# Side-chain substitutions in a minibinder for a Bacteroidaceae ECF-type sigma factor

The target was an RNA polymerase ECF-type sigma factor from Bacteroidaceae.

Target sequence: MPGIDKKTIFEDLFKRHFKQLYAHALGWLQDEESAKDIVHDAFCYLWEHLERYDNVNLLSLLYKLVQSRCVNHIRQNQAKDNYIQYQQFFLDDEVIDYELYEKRVAQIMKRLEELPPQTRRVFTQCVLYKKKYKEVAELYEISPLTVKTLVARAFKTLRKQILFFF

Starting binder: QSIFFGIILLQEIRAIPASGLKPDPALKKALLKFFDAVEELMLSDDDDDEELQKKAQKRLEELQKAFREQKAERRQ

Modelled complex:
């Protein structure tokens, strides 16, 4: 039998990278539904054209597809607040090493695993998924003050990571 | 309509080292100022606070400017 087939390659990429690509699109669009749709569209495009990209870093391609679709989405809605927000929030992406980019996310998450699991969960909900403190407090049956305390601890850890990386 | 700066902060702290650019002192200062503004906003009672939102946006613009200026110097 031949080596790894097209379906296996695609499913591995999706399983390993969907969440980070979604978070990336969410930063661009500030809209969860649109971010999810754009990432799925990027993966659908890759599936349809996978043979075209034999000599291409597929992860970098996915990030570039997601970014171009985000720009197109914003351009199509240019009278909306998202276009203005988009222009102000992102660094130039032409030189980004996306394997290193995802590796840095994993390093941050690993560092946060050194904290109690509740601190890590609260950070993820508040900082990655934009949940309000009251929503997270209800979800985990703790006070909003406790949520704020746990977020502050997570920011202290994140600040240490920034100083380490630079 | 509030801007979600938390995810933007995480994108910036990862993207700068991934770009291959070694941050100069101005870029490091701008990143830490943006971090501080985002932390202040996230730890406030109201993440929709207009003054804190405007501060975070200003720090992000300064960070983007510092990045572009260092990138232009590297090309020399």
């Amino acid at each position: 039998m031949p080596g790894i087939d097209k379906k296996t390659i695609f499913e591995d990429l999706f399983k390993r990278h969907f969440k980070q690509l979604y978070a990336h699109a969410l930063g661009w669009l500030q809209d969860e539904e649109s971010a999810k749709d754009i990432v799925h569209d990027a993966f659908c495009y890759l599936w349809e054209h996978l043979e075209r990209y034999d000599n291409v870093n597929l992860l970098s391609l996915l990030y570039k597809l997601v970014q171009s679709r985000c720009v197109n989405h914003i351009r199509q809605n240019q009278a909306k607040d998202n276009y203005i927000q988009y222009q102000q929030f992102f660094l130039d992406d032409e030189v980004i090493d996306y394997e290193l980019y995802e590796k840095r996310v994993a390093q941050i998450m690993k560092r946060l695993e050194e904290l109690p699991p509740q601190t890590r969960r609260v950070f993820t909900q508040c900082v990655l998924y934009k949940k309000k403190y009251k929503e997270v407090a209800e979800l985990y049956e703790i006070s909003p003050l406790t949520v704020k305390t746990l977020v502050a601890r997570a920011f202290k850890t994140l600040r240490k990571q920034i100083l380490f990386f630079f | 309509q509030s801007i979600f700066f938390g995810i933007i902060l995480l994108q910036e702290i990862r993207a700068i080292p991934a770009s291959g650019l070694k941050p100069d002192p101005a870029l490091k200062k701008a990143l830490l100022k943006f971090f501080d503004a985002v932390e202040e906003l996230m730890l406030s009672d109201d993440d929709d606070d207009e003054e804190l939102q405007k501060k975070a946006q200003k720090r992000l613009e300064e960070l983007q400017k510092a990045f572009r200026e260092q990138k232009a110097e590297r090309r020399q």

All structures and binding effects described here were computed, and none was measured in an experiment.

## Round 1: Leu43 to Met

Changing binder Leu43, in helix 2, to Met lowered computed binding. Leucine had rested against target Lys148, Val151 and Ala152, with its backbone hydrogen-bonded to Lys148. Methionine lost both that bond and the Val151 contact, suggesting that a branched side chain fitted this patch better.

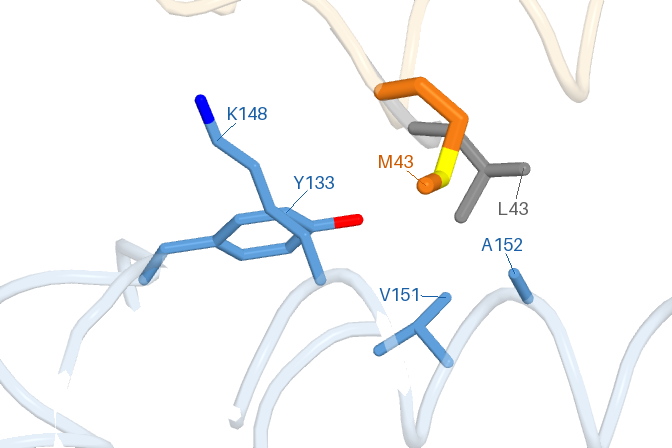
Leu43 to Met beside target Tyr133, Lys148, Val151 and Ala152, with the old side chain gray, the new one orange and target residues blue. These views use one predicted model apiece and draw its polar contacts as dashes; a bond that most other predictions lack is treated as absent in the text.

## Round 2: Gln1 to Asp

Computed binding went down when the binder's N-terminal Gln1 became Asp. Glutamine had no steady partner, and aspartate only grazed target Lys80. Binder Phe4 and Gln11 lost hydrogen bonds to the target, though the local contacts did not reveal why.

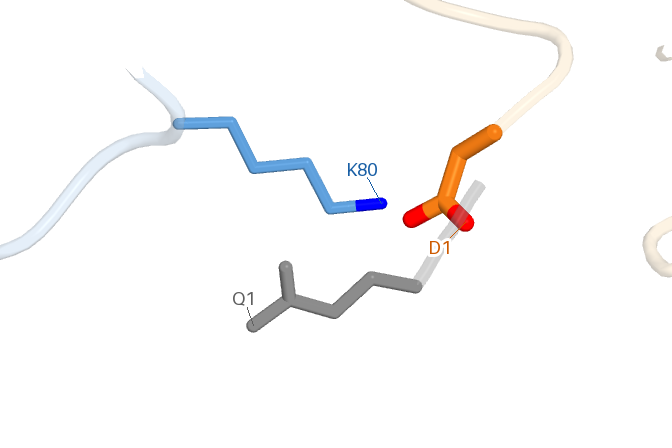
Gln1 to Asp near target Lys80, with the old binder laid onto the new pose.

## Round 3: Ala18 to Ile and Glu61 to Lys

Ala18 to Ile in helix 1, paired with Glu61 to Lys in helix 3, sent computed binding sharply down. Alanine had sat against target Tyr101 and shared a backbone-to-backbone hydrogen bond with Asp97. Isoleucine kept neither, merely brushing target Arg104, and the pose shifted. Position 61 made no steady target contact in either form. Crowding at position 18 was plausible, but the substitutions were not tested separately.

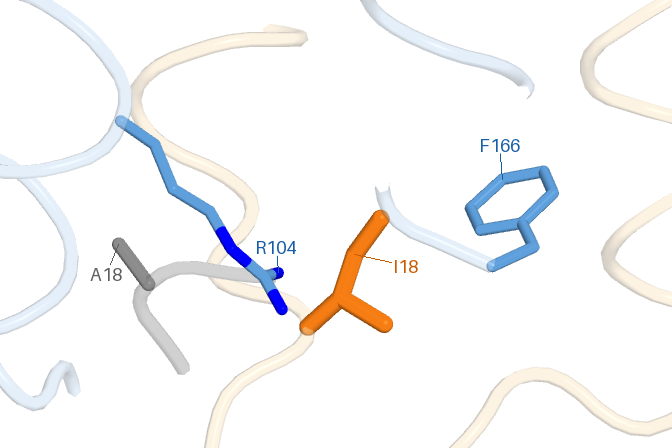
Ala18 to Ile near target Arg104 and Phe166, with the old binder laid onto the new pose.

## Round 4: Leu9 to Gly

With Gly replacing Leu9 in helix 1, computed binding fell. Leucine's light contact with target Phe155 and Leu158 disappeared. Because glycine favors helices poorly, the cost may also have come from a less stable helix.

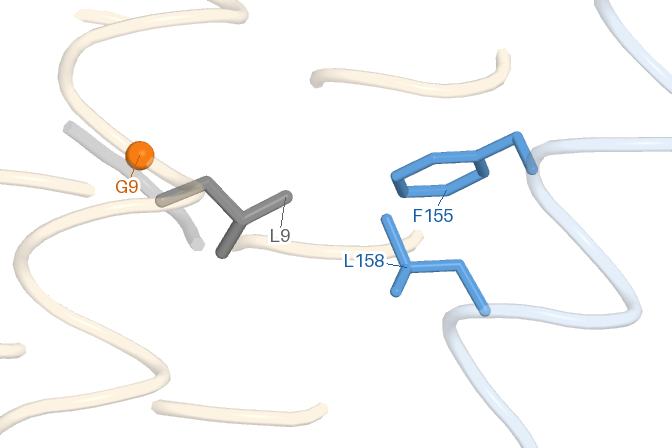
Leu9 to Gly beside target Phe155 and Leu158.

## Round 5: Phe4 to Met

Substituting Met for Phe4, in the binder's N-terminal loop, reduced computed binding. The ring had lain against target Val127, Leu128 and Lys130, while the backbone hydrogen-bonded to Gln30. Methionine only skimmed target Tyr86 and Lys130, so a flexible chain seemed a poor replacement for a broad aromatic face.

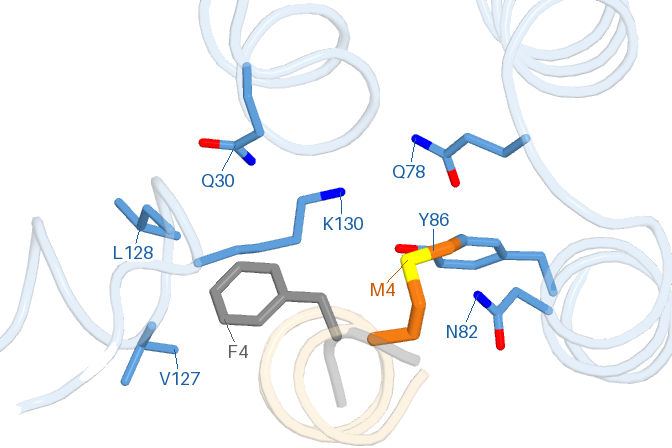
Phe4 to Met among target residues including Gln30, Tyr86, Val127, Leu128 and Lys130.

## Round 6: Gln11 to Tyr and Ile16 to Phe

Two helix 1 substitutions, Gln11 to Tyr and Ile16 to Phe, together brought computed binding down. Glutamine had hydrogen-bonded to the backbone of target His24, whereas tyrosine found no steady partner. Position 16 stayed against target Phe166, and the pose moved. Losing the amide may have mattered, although either larger ring could have been responsible.

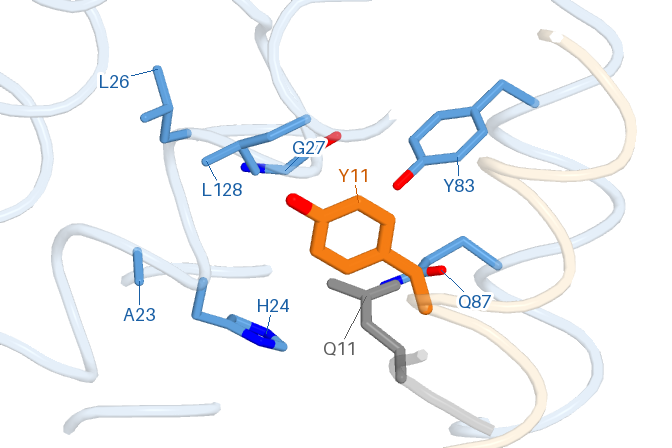
Gln11 to Tyr near target residues including Ala23, His24, Gly27 and Gln87.

## Round 7: Asp45 to Met and Gln57 to Pro

Computed binding held about level with Asp45 to Met, in the loop after helix 2, and Gln57 to Pro, in helix 3. Position 45 traded its salt bridge with target Lys148 for a hydrogen bond from its own backbone, while position 57 remained without a steady contact. In the shifted pose, binder Asp47 bonded to the backbone of target Tyr133 and Lys134, perhaps compensating. Neither substitution was kept.

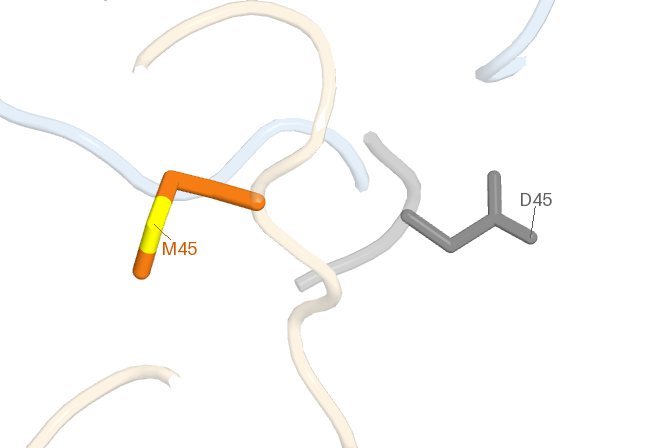
Asp45 to Met, with the old binder laid onto the new pose and no target residue close enough to draw.

## Round 8: Phe4 to Tyr

Turning Phe4 into Tyr left computed binding essentially unchanged. Tyrosine retained the backbone bond to target Gln30 and the Lys130 contact. It exchanged target Val127 and Leu128 for Leu26, Gln30 and Glu32, also hydrogen-bonding to Glu32. Taken with the methionine result, this suggested that an aromatic ring mattered more than its exact partners. Phe4 stayed.

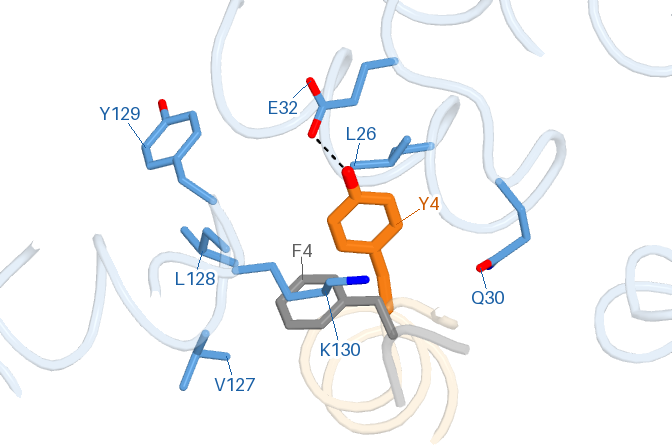
Phe4 to Tyr among target residues including Leu26, Gln30, Glu32 and Lys130.

## Round 9: Arg14 to Phe

Arg14 to Phe, in helix 1, drove computed binding down. Both side chains lay against target Tyr101, Arg104 and Val105, and phenylalanine also reached Ile108. Only arginine, however, could hydrogen-bond to Tyr101, and the added nonpolar contact apparently did not repay that loss.

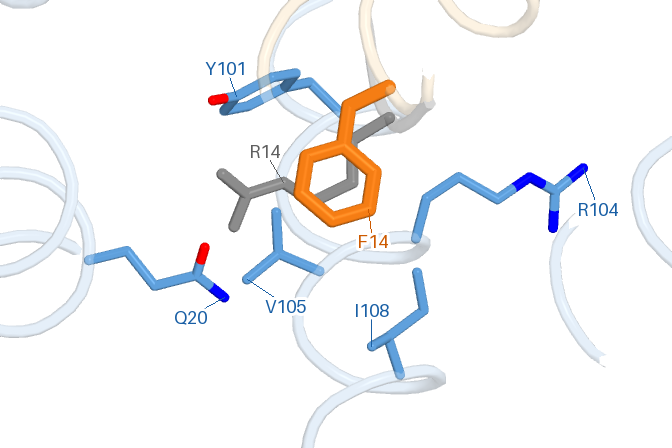
Arg14 to Phe beside target Gln20, Tyr101, Arg104, Val105 and Ile108.

## Round 10: Leu32 to Val and Gln64 to Arg

Computed binding dropped when Leu32 in helix 2 became Val and Gln64 in helix 3 became Arg. The shorter valine lost leucine's contact with target Leu163 and scarcely reached Arg159. Position 64 left target Phe89 to touch and hydrogen-bond with Gln85. This round alone could not apportion the decline.

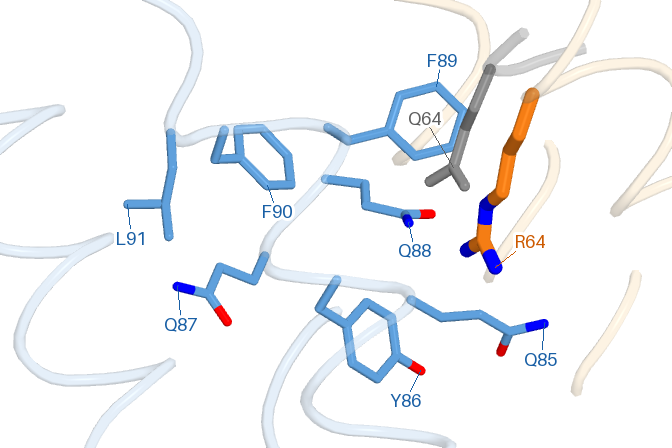
Gln64 to Arg beside the target stretch from Gln85 to Leu91.

## Round 11: Pro17 to Leu

Replacing Pro17 in helix 1 with Leu raised computed binding. Proline had leaned only on target Phe166. Leucine kept that contact, added Arg104, Val105 and Ile108, and hydrogen-bonded through its backbone to Arg104. It probably filled a largely nonpolar patch more completely, and removing proline may also have eased the helix. This design became the running best.

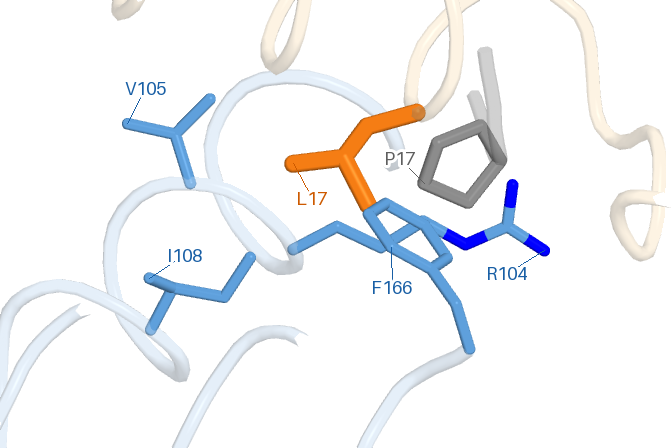
Pro17 to Leu among target Arg104, Val105, Ile108 and Phe166.

## Round 12: Leu32 to Phe

On the new running best, Leu32 to Phe lowered computed binding. The ring added target Arg159 and Ile162 to the existing Leu163 contact, but binder Ile13, Arg14 and Lys71 lost contacts with target Phe166, Val105 and Phe89, respectively. The extra bulk may have disturbed the wider fit.

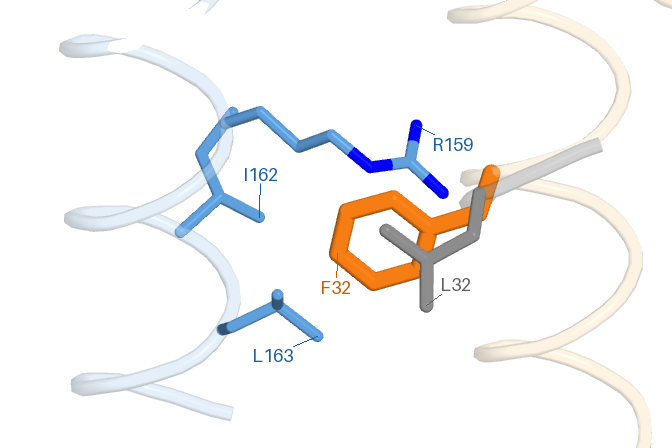
Leu32 to Phe beside target Arg159, Ile162 and Leu163.

## Round 13: Ile7 to Val and Phe35 to His

Computed binding went up with Ile7 to Val in helix 1 and Phe35 to His in helix 2. Valine stayed against target Gln30 and Leu128 while swapping Leu26 for Gly27. Histidine preserved phenylalanine's contacts with target Phe155, Leu158, Arg159 and Ile162, and added a hydrogen bond to the Phe155 backbone. A ring that both packs and bonds may suit this site, but neither substitution could be credited alone. Both were carried forward.

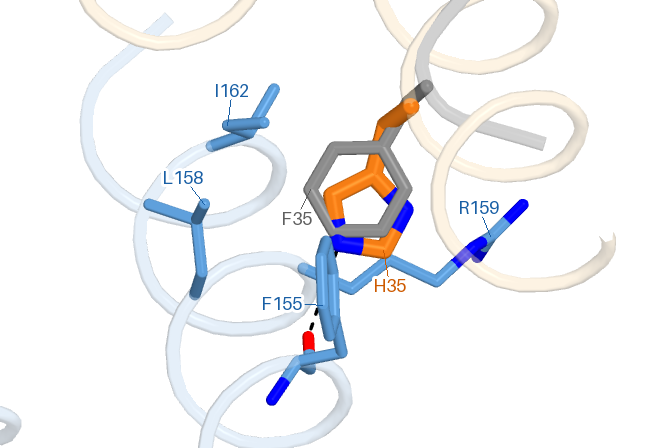
Phe35 to His among target Phe155, Leu158, Arg159 and Ile162.

## Round 14: Gln64 to Arg

Made by itself, Gln64 to Arg barely moved computed binding and was not kept. Glutamine had no steady target contact in the running best, and arginine only brushed target Gln85 and Gln88. This hinted that Val32 had caused the decline in round 10, although the background differed.

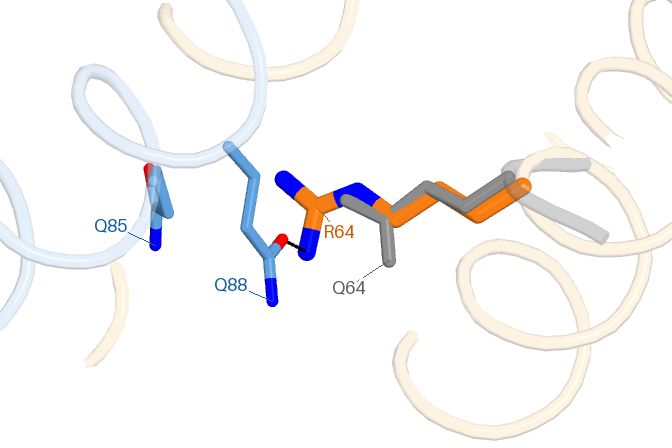
Gln64 to Arg near target Gln85 and Gln88.

## Round 15: Gln64 to Lys

With Lys in place of Gln64, computed binding rose. Lysine settled against target Tyr86, where glutamine had made no steady contact, and binder Gln11 switched its hydrogen bond from the target's Gly27 backbone to Gln87. Since arginine had not helped, the fit of lysine's slender chain against the ring was a likelier cause than charge alone. The substitution was kept.

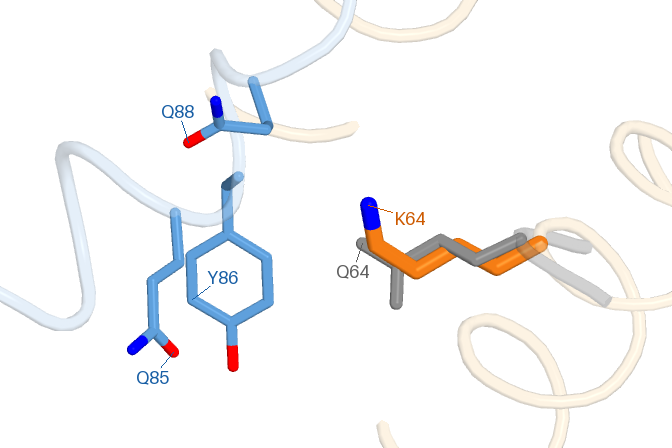
Gln64 to Lys beside target Gln85, Tyr86 and Gln88.

## The final design

The best design overall carried Ile7 to Val, Pro17 to Leu, Phe35 to His and Gln64 to Lys. Its computed binding was far above that of the starting binder, and its interface was predicted with confidence.

Final binder: QSIFFGVILLQEIRAILASGLKPDPALKKALLKFHDAVEELMLSDDDDDEELQKKAQKRLEELKKAFREQKAERRQ

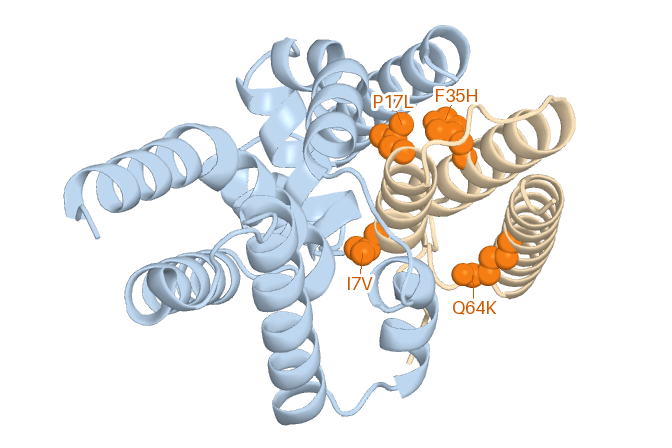
The final complex, with the target pale blue, the binder pale orange and the substituted side chains as orange spheres.

## What the target wants from a binder

The predictions favored nonpolar packing supported by well-placed polar groups. In and before binder helix 1, that meant an aromatic ring at position 4, leucine at 17 against target Val105, Ile108 and Phe166, and arginine at 14 bonding to target Tyr101. Leu9 was worth retaining, as, less certainly, were Gln11 and the small Ala18.

In helix 2, leucine was preferred at 32, against target Leu163, and at 43, against target Lys148, Val151 and Ala152. His35, beside target Phe155, was favored jointly with Val7. Binder Asp36 formed a salt bridge with target Arg159, and the following acidic loop paired with target Lys132 and Lys148, though Asp45 appeared replaceable. Helix 3 did best with lysine at 64, against target Tyr86.

The predictions argued against aspartate at 1, methionine at 4 or 43, glycine at 9, and phenylalanine at 14 or 32, where touching more of the target still came with lower computed binding.